# Shaping a nanobody against a Bacillales cupin protein

The target is a cupin type-2 domain-containing protein from Bacillales.

Target sequence: MKRLLPFMSASDGKDAGGTAANDNVSAFYFEENGGIPNNPFLPVLIYHGVFKGRTDEIEKVFQKNNWGNNWVWTIFPYHHFHSNSHEVIAVRSGHAKVQLGGPQGKIFTISEGDCVLMPAGTGHKRIESGGGFAVTGGYPGGQDYDTQMRADETLRENIRKTGMPETDPVFGKNGPLFSYWTPEPGGKAG

Starting nanobody, numbered sequentially rather than by an antibody scheme: EVQLLESGGGEVQPGGSLRLSCAASGFTGEILISSWYRQAPGKQREWVSTIFSDGITVYAESVKGRFTISRDNAKNTLYLQMSSLRAEDTAVYYCAKAGPGRLPKPGRPEGYDYWGQGTLVTVKP

Structure prediction before any mutation:
């Protein structure tokens, strides 16, 4: 049974204290599972409806906030992750069920105007979709990125070394990202 | 040996229709992503449409509403139904396919394992 609010008291890393300090943002942590490493330090952020009614602005907003190398496509229908970059996606049209955090992760319904920010290592897979589902993607600094289906120690090291981005992809320098993402000791700023 | 063979190209009047086919043979593994690309003279190869193994389709903005990608798994054939053709649709059309170990980037030709030789579509001025 799922509540309307983010998970309130999970002790296994799935509940990120999802009472957002910022209006419509929820946070979720995921532990490694099923060959998908996830990010042991940073939560996935879901920005609910932030582009509703203005999905034609998604790419411009991402580019303004230095989340470039943009594209319009879908989410792959198998578990995958990027070890060397964070990724943001925003739903341009339609809706989908997506599994975040690997095979033992959580299934979310996302729809037009929703935005999902995935730290390096986050597993993601499209389970089903409808209504002409399409997303716009972006990466800090417009960097190139890898795509992987199974962790190894090299890839886990990449995840640990992926630094903080300079800006929130939606809100810029002072956005909600910085309320949830903090550098680990020895981590590197983006 | 894996082979992709496009057919169905030809000359057509503006506003006309064509159906391209891409017959696949020699595959022993799963194919997750099938796409159409096109290349006009003097231009870079351009993404047209993609169909995923679960049947989801995506289209380049320039062809949305006019082109339909589909497949017949029993015949191992990928299709592109083109309608309302325009002069700017003139190009060599290629099919491309990628399996589970390859994850092409959206809209980019890099990362596809297999490419056909292409079929020419000419839309008269």
């Amino acid at each position: 049974m799922k509540r309307l609010l983010p998970f309130m008291s999970a002790s296994d890393g799935k509940d990120a204290g999802g009472t957002a300090a910022n209006d419509n943002v929820s946070a979720f942590y995921f532990e490694e599972n099923g060959g998908i490493p996830n990010n042991p330090f940073l939560p996935v952020l879901i920005y609910h409806g932030v582009f509703k009614g203005r999905t034609d602005e998604i790419e411009k907003v991402f580019q303004k906030n230095n989340w470039g190398n943009n594209w319009v496509w879908t989410i792959f229908p198998y578990h995958h992750f990027h070890s060397n970059s964070h990724e943001v996606i925003a739903v341009r049209s339609g809706h989908a069920k997506v599994q975040l955090g690997g095979p033992q992760g959580k299934i979310f319904t996302i729809s037009e105007g929703d935005c999902v920010l995935m730290p390096a290592g986050t597993g993601h897979k499209r389970i089903e979709s409808g209504g002409g589902f399409a997303v716009t993607g972006g990466y800090p600094g417009g960097q190139d990125y890898d795509t992987q289906m199974r962790a190894d120690e090299t890839l886990r090291e990449n995840i640990r070394k992926t630094g903080m981005p300079e800006t929130d992809p939606v809100f810029g320098k002072n956005g909600p990202l910085f309320s949830y993402w903090t550098p680990e000791p020895g981590g590197k700023a983006g | 040996e894996v082979q992709l063979l496009e057919s169905g190209g030809g000359e057509v009047q503006p506003g006309g229709s064509l159906r391209l086919s891409c017959a696949a043979s020699g595959f022993t593994g799963e194919i997750l992503i099938s796409s159409w690309y096109r290349q006009a003279p003097g231009k870079q190869r351009e993404w047209v449409s993609t169909i995923f193994s679960d049947g989801i389709t995506v289209y380049a903005e320039s062809v949305k509403g006019r082109f339909t990608i589909s497949r017949d798994n029993a015949k191992n054939t990928l299709y592109l139904q083109m309608s309302s053709l325009r002069a700017e649709d003139t190009a060599v059309y290629y099919c491309a396919k990628a399996g589970p170990g390859r994850l092409p980037k959206p809209g980019r030709p890099e990362g596809y394992d297999y490419w056909g030789q292409g079929t020419l579509v000419t839309v008269k001025p």

Every structure and every effect on binding described here is a computed prediction, not a measurement.

## 1. What does changing Gly107 to Gln do?

Predicted affinity rises. Gly107, in the binder's CDR3 loop, makes no lasting contact, whereas glutamine rests against the target's Trp71 and hydrogen-bonds to the backbone of its Val72. A side chain here apparently reaches a strand that glycine leaves unused. This candidate becomes the parent, the design on which further substitutions are made.

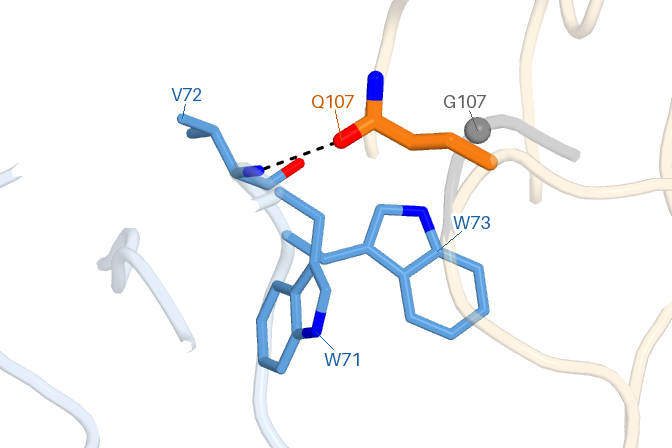
Gly107 to Gln, with the old residue in gray, the new in orange, and target Trp71, Val72 and Trp73 in blue. These views use one predicted model apiece and draw its polar contacts as dashes; the text counts only contacts that most of the models share.

## 2. How do Phe52 to Tyr and Val58 to Thr fare together?

The candidate badly underperforms the parent in silico. In the parent's CDR2, Phe52 lies against target Trp73, Thr74, Phe76 and Pro77, and Val58 meets Trp73 and Thr74. Both substitutions bring a hydroxyl to this largely nonpolar patch, which may be costly, but no reliable bound arrangement emerges to show it. Neither is kept.

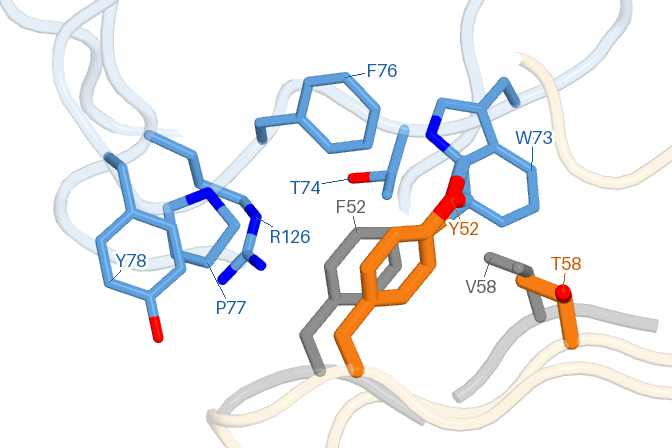
Phe52 to Tyr and Val58 to Thr, near target Trp73, Thr74, Phe76 and Pro77.

## 3. What about Ile56 to Tyr with Leu103 to Val?

Predicted affinity falls sharply, and the parent stays. Its Ile56 in CDR2 touches target Arg126, while Leu103 in CDR3 nestles among target Phe76, Thr147 and Met149. The candidate cannot be placed with confidence. Tyrosine may be too bulky or valine too short, and the pair does not separate those possibilities.

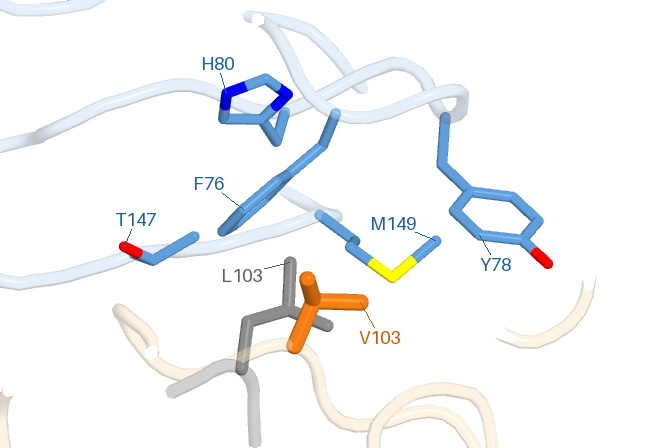
Leu103 to Val, among target Phe76, Thr147 and Met149.

## 4. Does Leu103 to Ile make a difference?

It underperforms by a wide margin in silico and is discarded. Leucine's fit against target Phe76, Thr147 and Met149 gives way to an uncertain complex. Isoleucine is equally large and similarly greasy but branches closer to the backbone, so this site seems sensitive to shape.

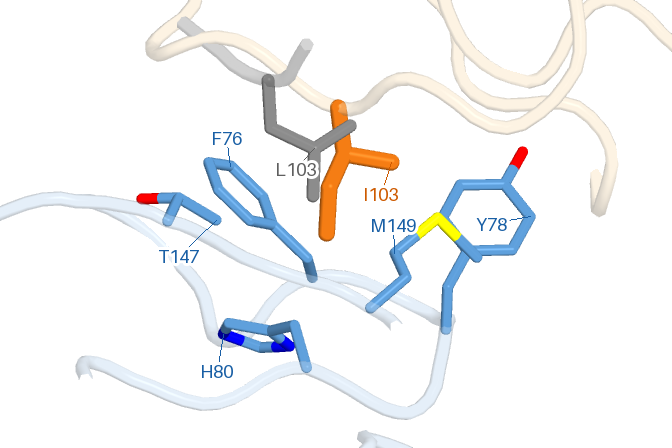
Leu103 to Ile, beside target Phe76, Tyr78, Thr147 and Met149.

## 5. What follows from changing Arg108 to Leu?

A steep fall in predicted affinity follows, so arginine stays. This CDR3 residue only grazes target Asn69 in the parent, yet the leucine candidate has no dependable placement. Such a faint contact does not explain so large a loss.

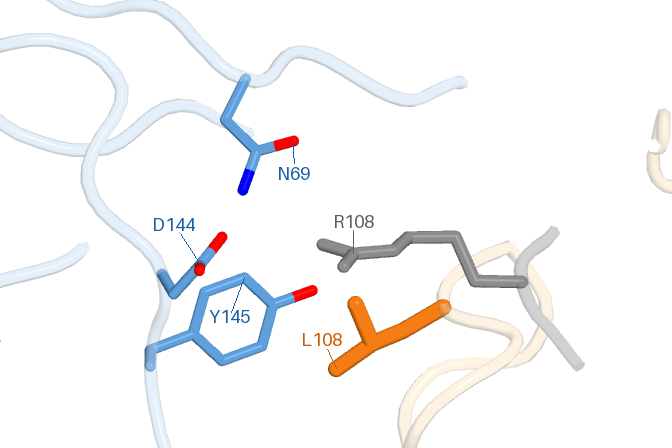
Arg108 to Leu, with target Asn69, Asp144 and Tyr145.

## 6. Where do Ile56 to Ser and Val58 to Tyr lead?

In silico, this CDR2 pair greatly underperforms and is dropped. The parent's Ile56 leans on target Arg126 and its Val58 on target Trp73 and Thr74, while the candidate's contacts cannot be trusted. A tyrosine ring might crowd the space valine occupies, though neither substitution is tested alone.

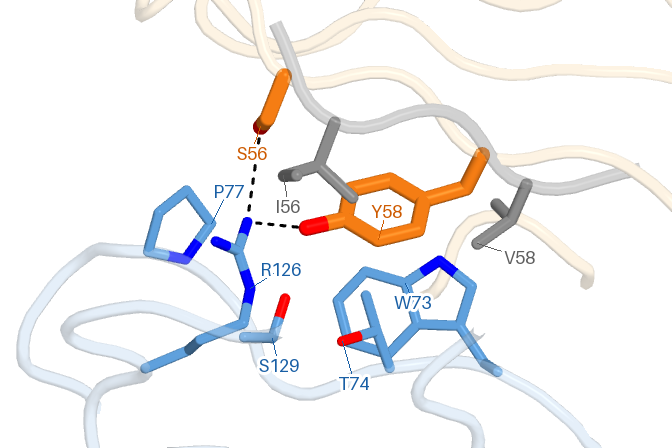
Ile56 to Ser and Val58 to Tyr, near target Trp73, Thr74 and Arg126.

## 7. What happens with Ser53 to Asp and Ile56 to Gly?

The candidate outperforms the parent in silico, and both CDR2 substitutions carry forward. Where Ser53 merely brushes target Tyr78, aspartate sits against it and forms a hydrogen bond, a role that suits a carboxylate. Gly56 gives up the contact with target Arg126.

Elsewhere, binder Leu103 reaches target His80, and binder Arg108 hydrogen-bonds to target Asn69. The hold on Tyr78 plausibly helps, but glycine could also let the loop settle, so the credit belongs to the pair.

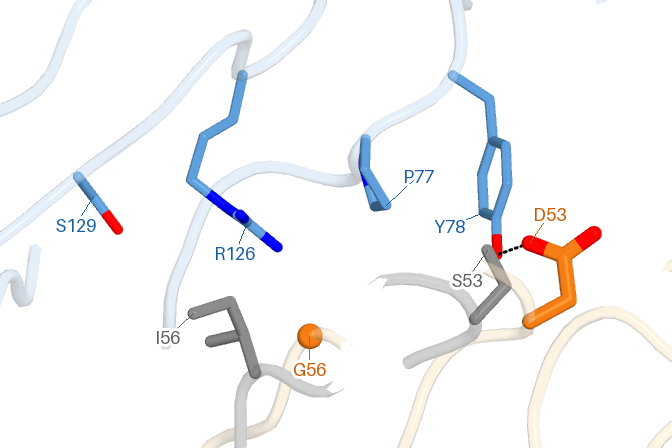
Ser53 to Asp and Ile56 to Gly, with target Pro77, Tyr78 and Arg126.

## 8. How does the design respond to Phe52 to Trp and Arg108 to Phe?

Its predicted affinity falls a long way, leaving the parent in place. There, Phe52 contacts target Trp73, Thr74, Phe76 and Pro77, and Arg108 has both its hydrogen bond to target Asn69 and a salt bridge to Asp144. Phenylalanine can make neither polar link, and tryptophan may overfill position 52. Without a credible model of the complex, either could be responsible.

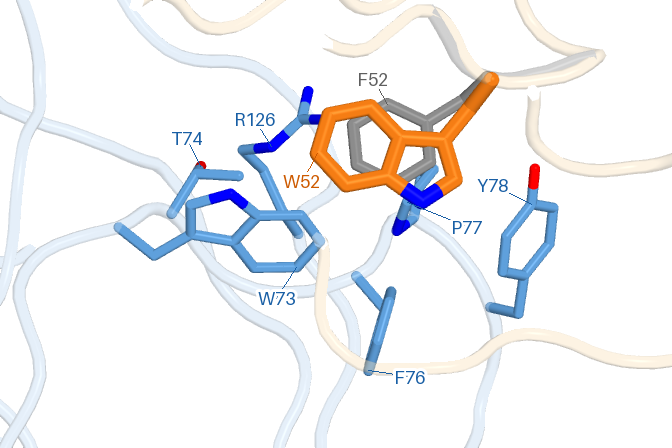
Phe52 to Trp, laid onto the parent's pose beside target Trp73, Thr74, Phe76 and Pro77.

## 9. What comes of Ile33 to Leu with Leu103 to Phe?

The pair heavily underperforms in silico and is set aside. Ile33 in CDR1 and Leu103 both touch target Phe76 in the parent, with Leu103 also meeting Tyr78, His80, Thr147 and Met149. No convincing binding geometry remains. Perhaps a rigid ring cannot fit such close surroundings, although reshaping position 33 may contribute.

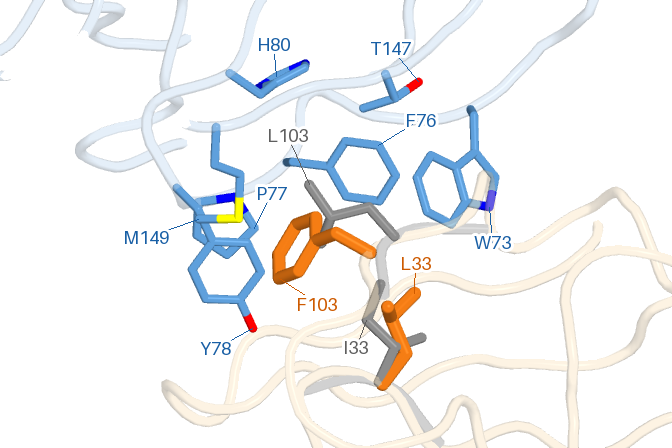
Ile33 to Leu and Leu103 to Phe, overlaid on the parent's pose near target Phe76, Tyr78, His80 and Met149.

## 10. And Ile33 to Asn with Leu103 to Ile?

Predicted affinity falls steeply, so neither is adopted. Polar Asn33 loses steady contact with target Phe76. Ile103 keeps target Tyr78, Thr147 and Met149 but loses Phe76 and His80. The binder shifts, its Leu32 and Asp53 lose hydrogen bonds to target Tyr78, and its Phe52 leaves target Pro77. Packing around Phe76 thus appears to support the neighboring contacts.

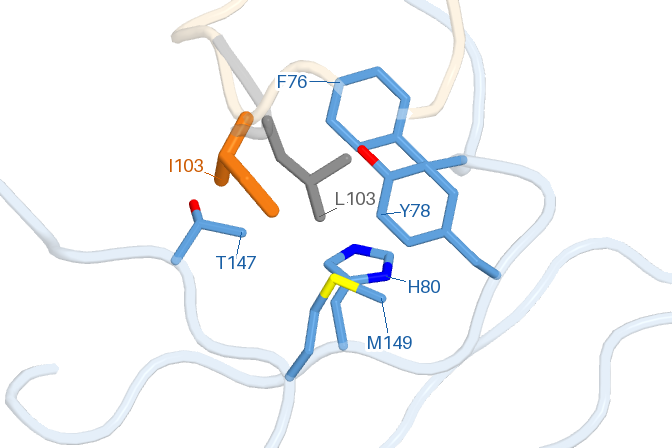
Leu103 to Ile, shown with target Phe76, Tyr78, His80, Thr147 and Met149.

## 11. What is the effect of Pro106 to Ala?

Alanine underperforms proline severely in silico, and the parent stands. Either residue at this CDR3 position touches target Trp71 and Trp73, and binder Pro104 even gains a contact with target Phe76. The contacts therefore do not account for the loss. Proline's ring restricts the backbone and may hold the loop in a useful shape.

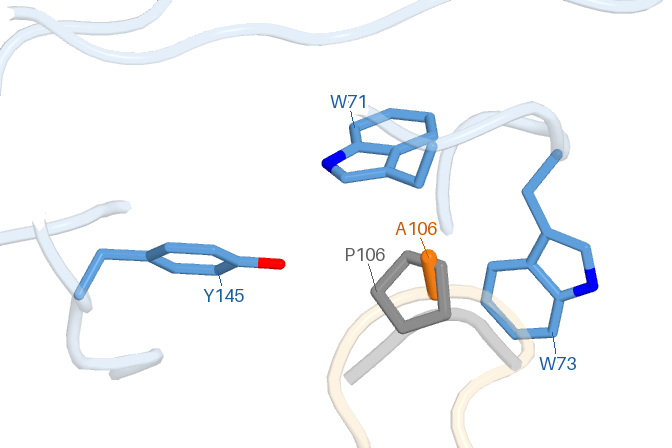
Pro106 to Ala, next to target Trp71, Trp73 and Tyr145.

## 12. How do Glu30 to Pro and Gln107 to Met play out?

Predicted affinity rises, making this the new parent. Position 30 in CDR1 has no persistent target contact before or after. Met107 trades glutamine's hydrogen bond to the target's Val72 backbone for packing against Val72 and Trp73, a natural surface for a flexible, nonpolar chain.

Binder Leu32 also gains target Met149, and binder Pro104 gains target Phe76. Meanwhile, binder Asp54 leaves target Pro77, and binder Arg108 loses its salt bridge to target Asp144.

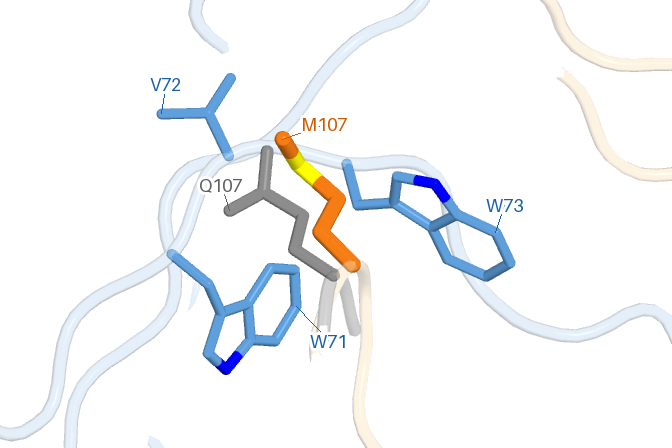
Gln107 to Met, alongside target Trp71, Val72 and Trp73.

## 13. What does reverting Met107 to Gln show?

The reversion underperforms in silico, so methionine is retained. Because Pro30 stays, this isolates a benefit from Met107. Glutamine touches target Val72 and Trp73 and restores the backbone hydrogen bond, while binder Arg108 gains one to the backbone of target Asn70. These additions do not explain a loss, but the cost of stripping water from an amide might.

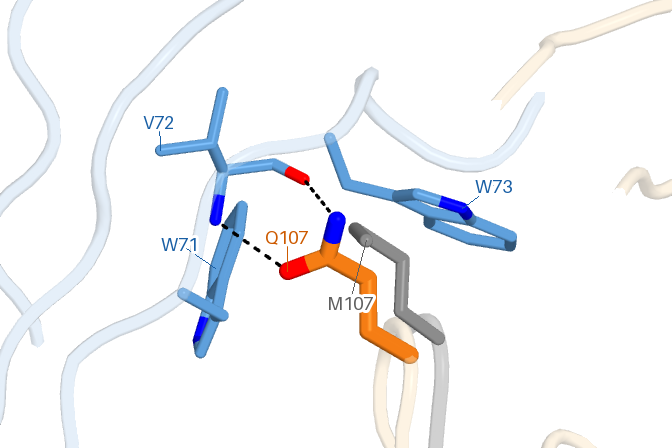
Met107 to Gln, facing target Trp71, Val72 and Trp73.

## 14. Does Ile33 to Val change anything?

Valine outperforms isoleucine in silico and joins the parent. Both rest against target Phe76, so the contacts offer no clear reason. Valine keeps the nonpolar character and early branching with one carbon fewer, which may let CDR1 fit the ring more comfortably.

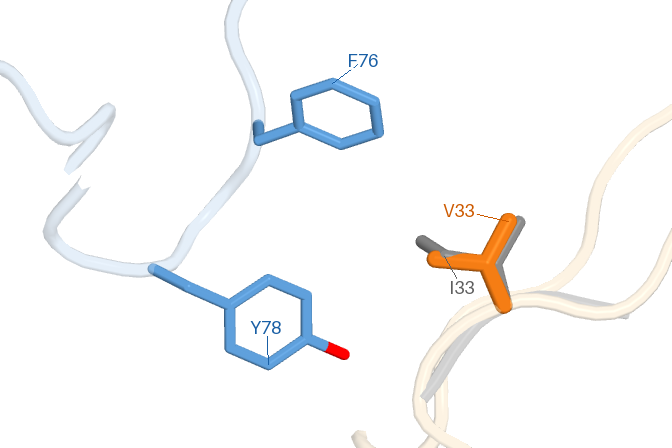
Ile33 to Val, near target Phe76 and Tyr78.

## 15. How does Met107 to Leu compare?

Predicted affinity is essentially unchanged, and the parent keeps methionine. Leucine holds on to target Trp73 but not Val72. Together with the glutamine result, this suggests that a nonpolar side chain against Trp73 matters more here than its exact shape.

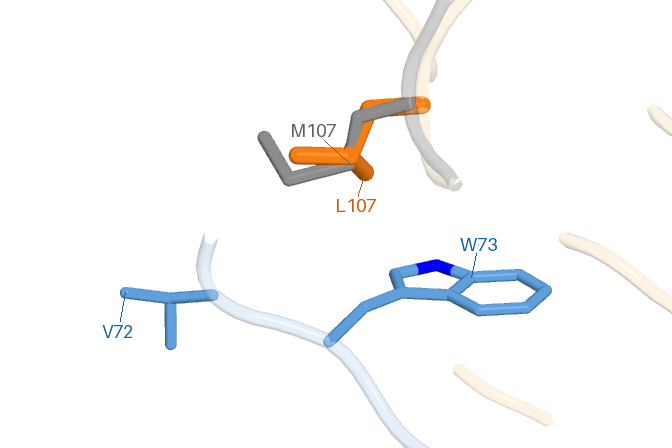
Met107 to Leu, beside target Val72 and Trp73.

## 16. What do Asp53 to Lys and Lys105 to Val bring?

They bring a large fall in predicted affinity and are not kept. The parent's Asp53 hydrogen-bonds to target Tyr78 through both backbone and side chain. Its Lys105, in CDR3, forms a salt bridge with target Asp144, lies along Tyr145 and bonds to that residue's backbone. Reversing one charge and removing the other could disrupt both sites, but the candidate's placement is too uncertain to tell.

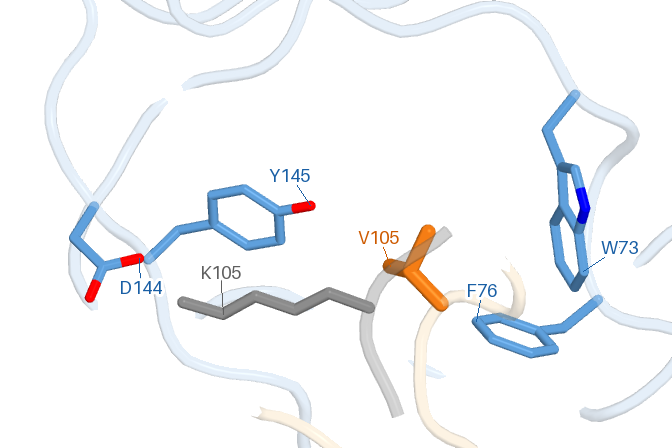
Lys105 to Val, superimposed on the parent's pose by target Asp144 and Tyr145.

## 17. What if Pro106 to Ala is combined with Arg108 to Leu?

The combination underperforms in silico, and the parent remains. Ala106 still meets target Trp71 and Trp73, while Leu108 loses the hydrogen bond to target Asn69 and only skims Tyr145. The loss is milder than either substitution causes alone in earlier parents, hinting that the surrounding sequence affects the cost.

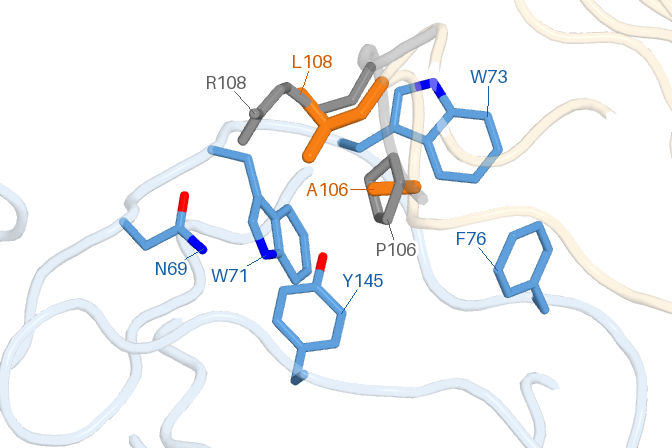
Pro106 to Ala and Arg108 to Leu, with target Asn69, Trp71, Trp73 and Tyr145.

## What the target wants from a binder

The best design is candidate 14, which far outperforms the start in silico. It carries Glu30 to Pro, Ile33 to Val, Ser53 to Asp, Ile56 to Gly and Gly107 to Met, and its interface is predicted with confidence.

Final sequence: EVQLLESGGGEVQPGGSLRLSCAASGFTGPILVSSWYRQAPGKQREWVSTIFDDGGTVYAESVKGRFTISRDNAKNTLYLQMSSLRAEDTAVYYCAKAGPGRLPKPMRPEGYDYWGQGTLVTVKP

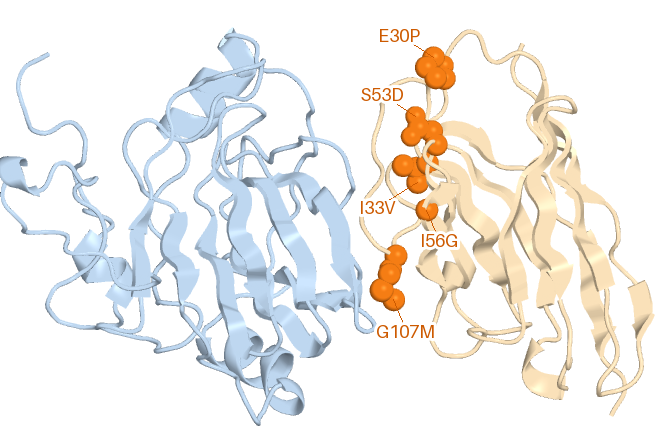
The final complex, with the target in pale blue, the binder in pale orange and side chains that differ from the start as orange spheres.

The predictions favor close, mostly nonpolar packing around the target's aromatic rings. Binder Val33, Phe52, Leu103 and Pro104 gather around target Phe76. Target Trp73 meets binder Phe52, Pro106 and Met107, along with the untested framework residues Trp47 and Thr50. Single substitutions support leucine at 103, proline at 106, valine at 33, and methionine or leucine at 107.

The favored design also has well-matched polar partners: binder Asp53 and the Leu32 backbone for target Tyr78, binder Lys105 for target Asp144 and Tyr145, and binder Arg108 for target Asn69.

The predictions argue against early branching at binder position 103, alanine at 106 and leucine at 108. Larger rings at 52, replacements for Val58, and charge reversal at 53 or removal at 105 also look risky, though that evidence comes only from paired substitutions.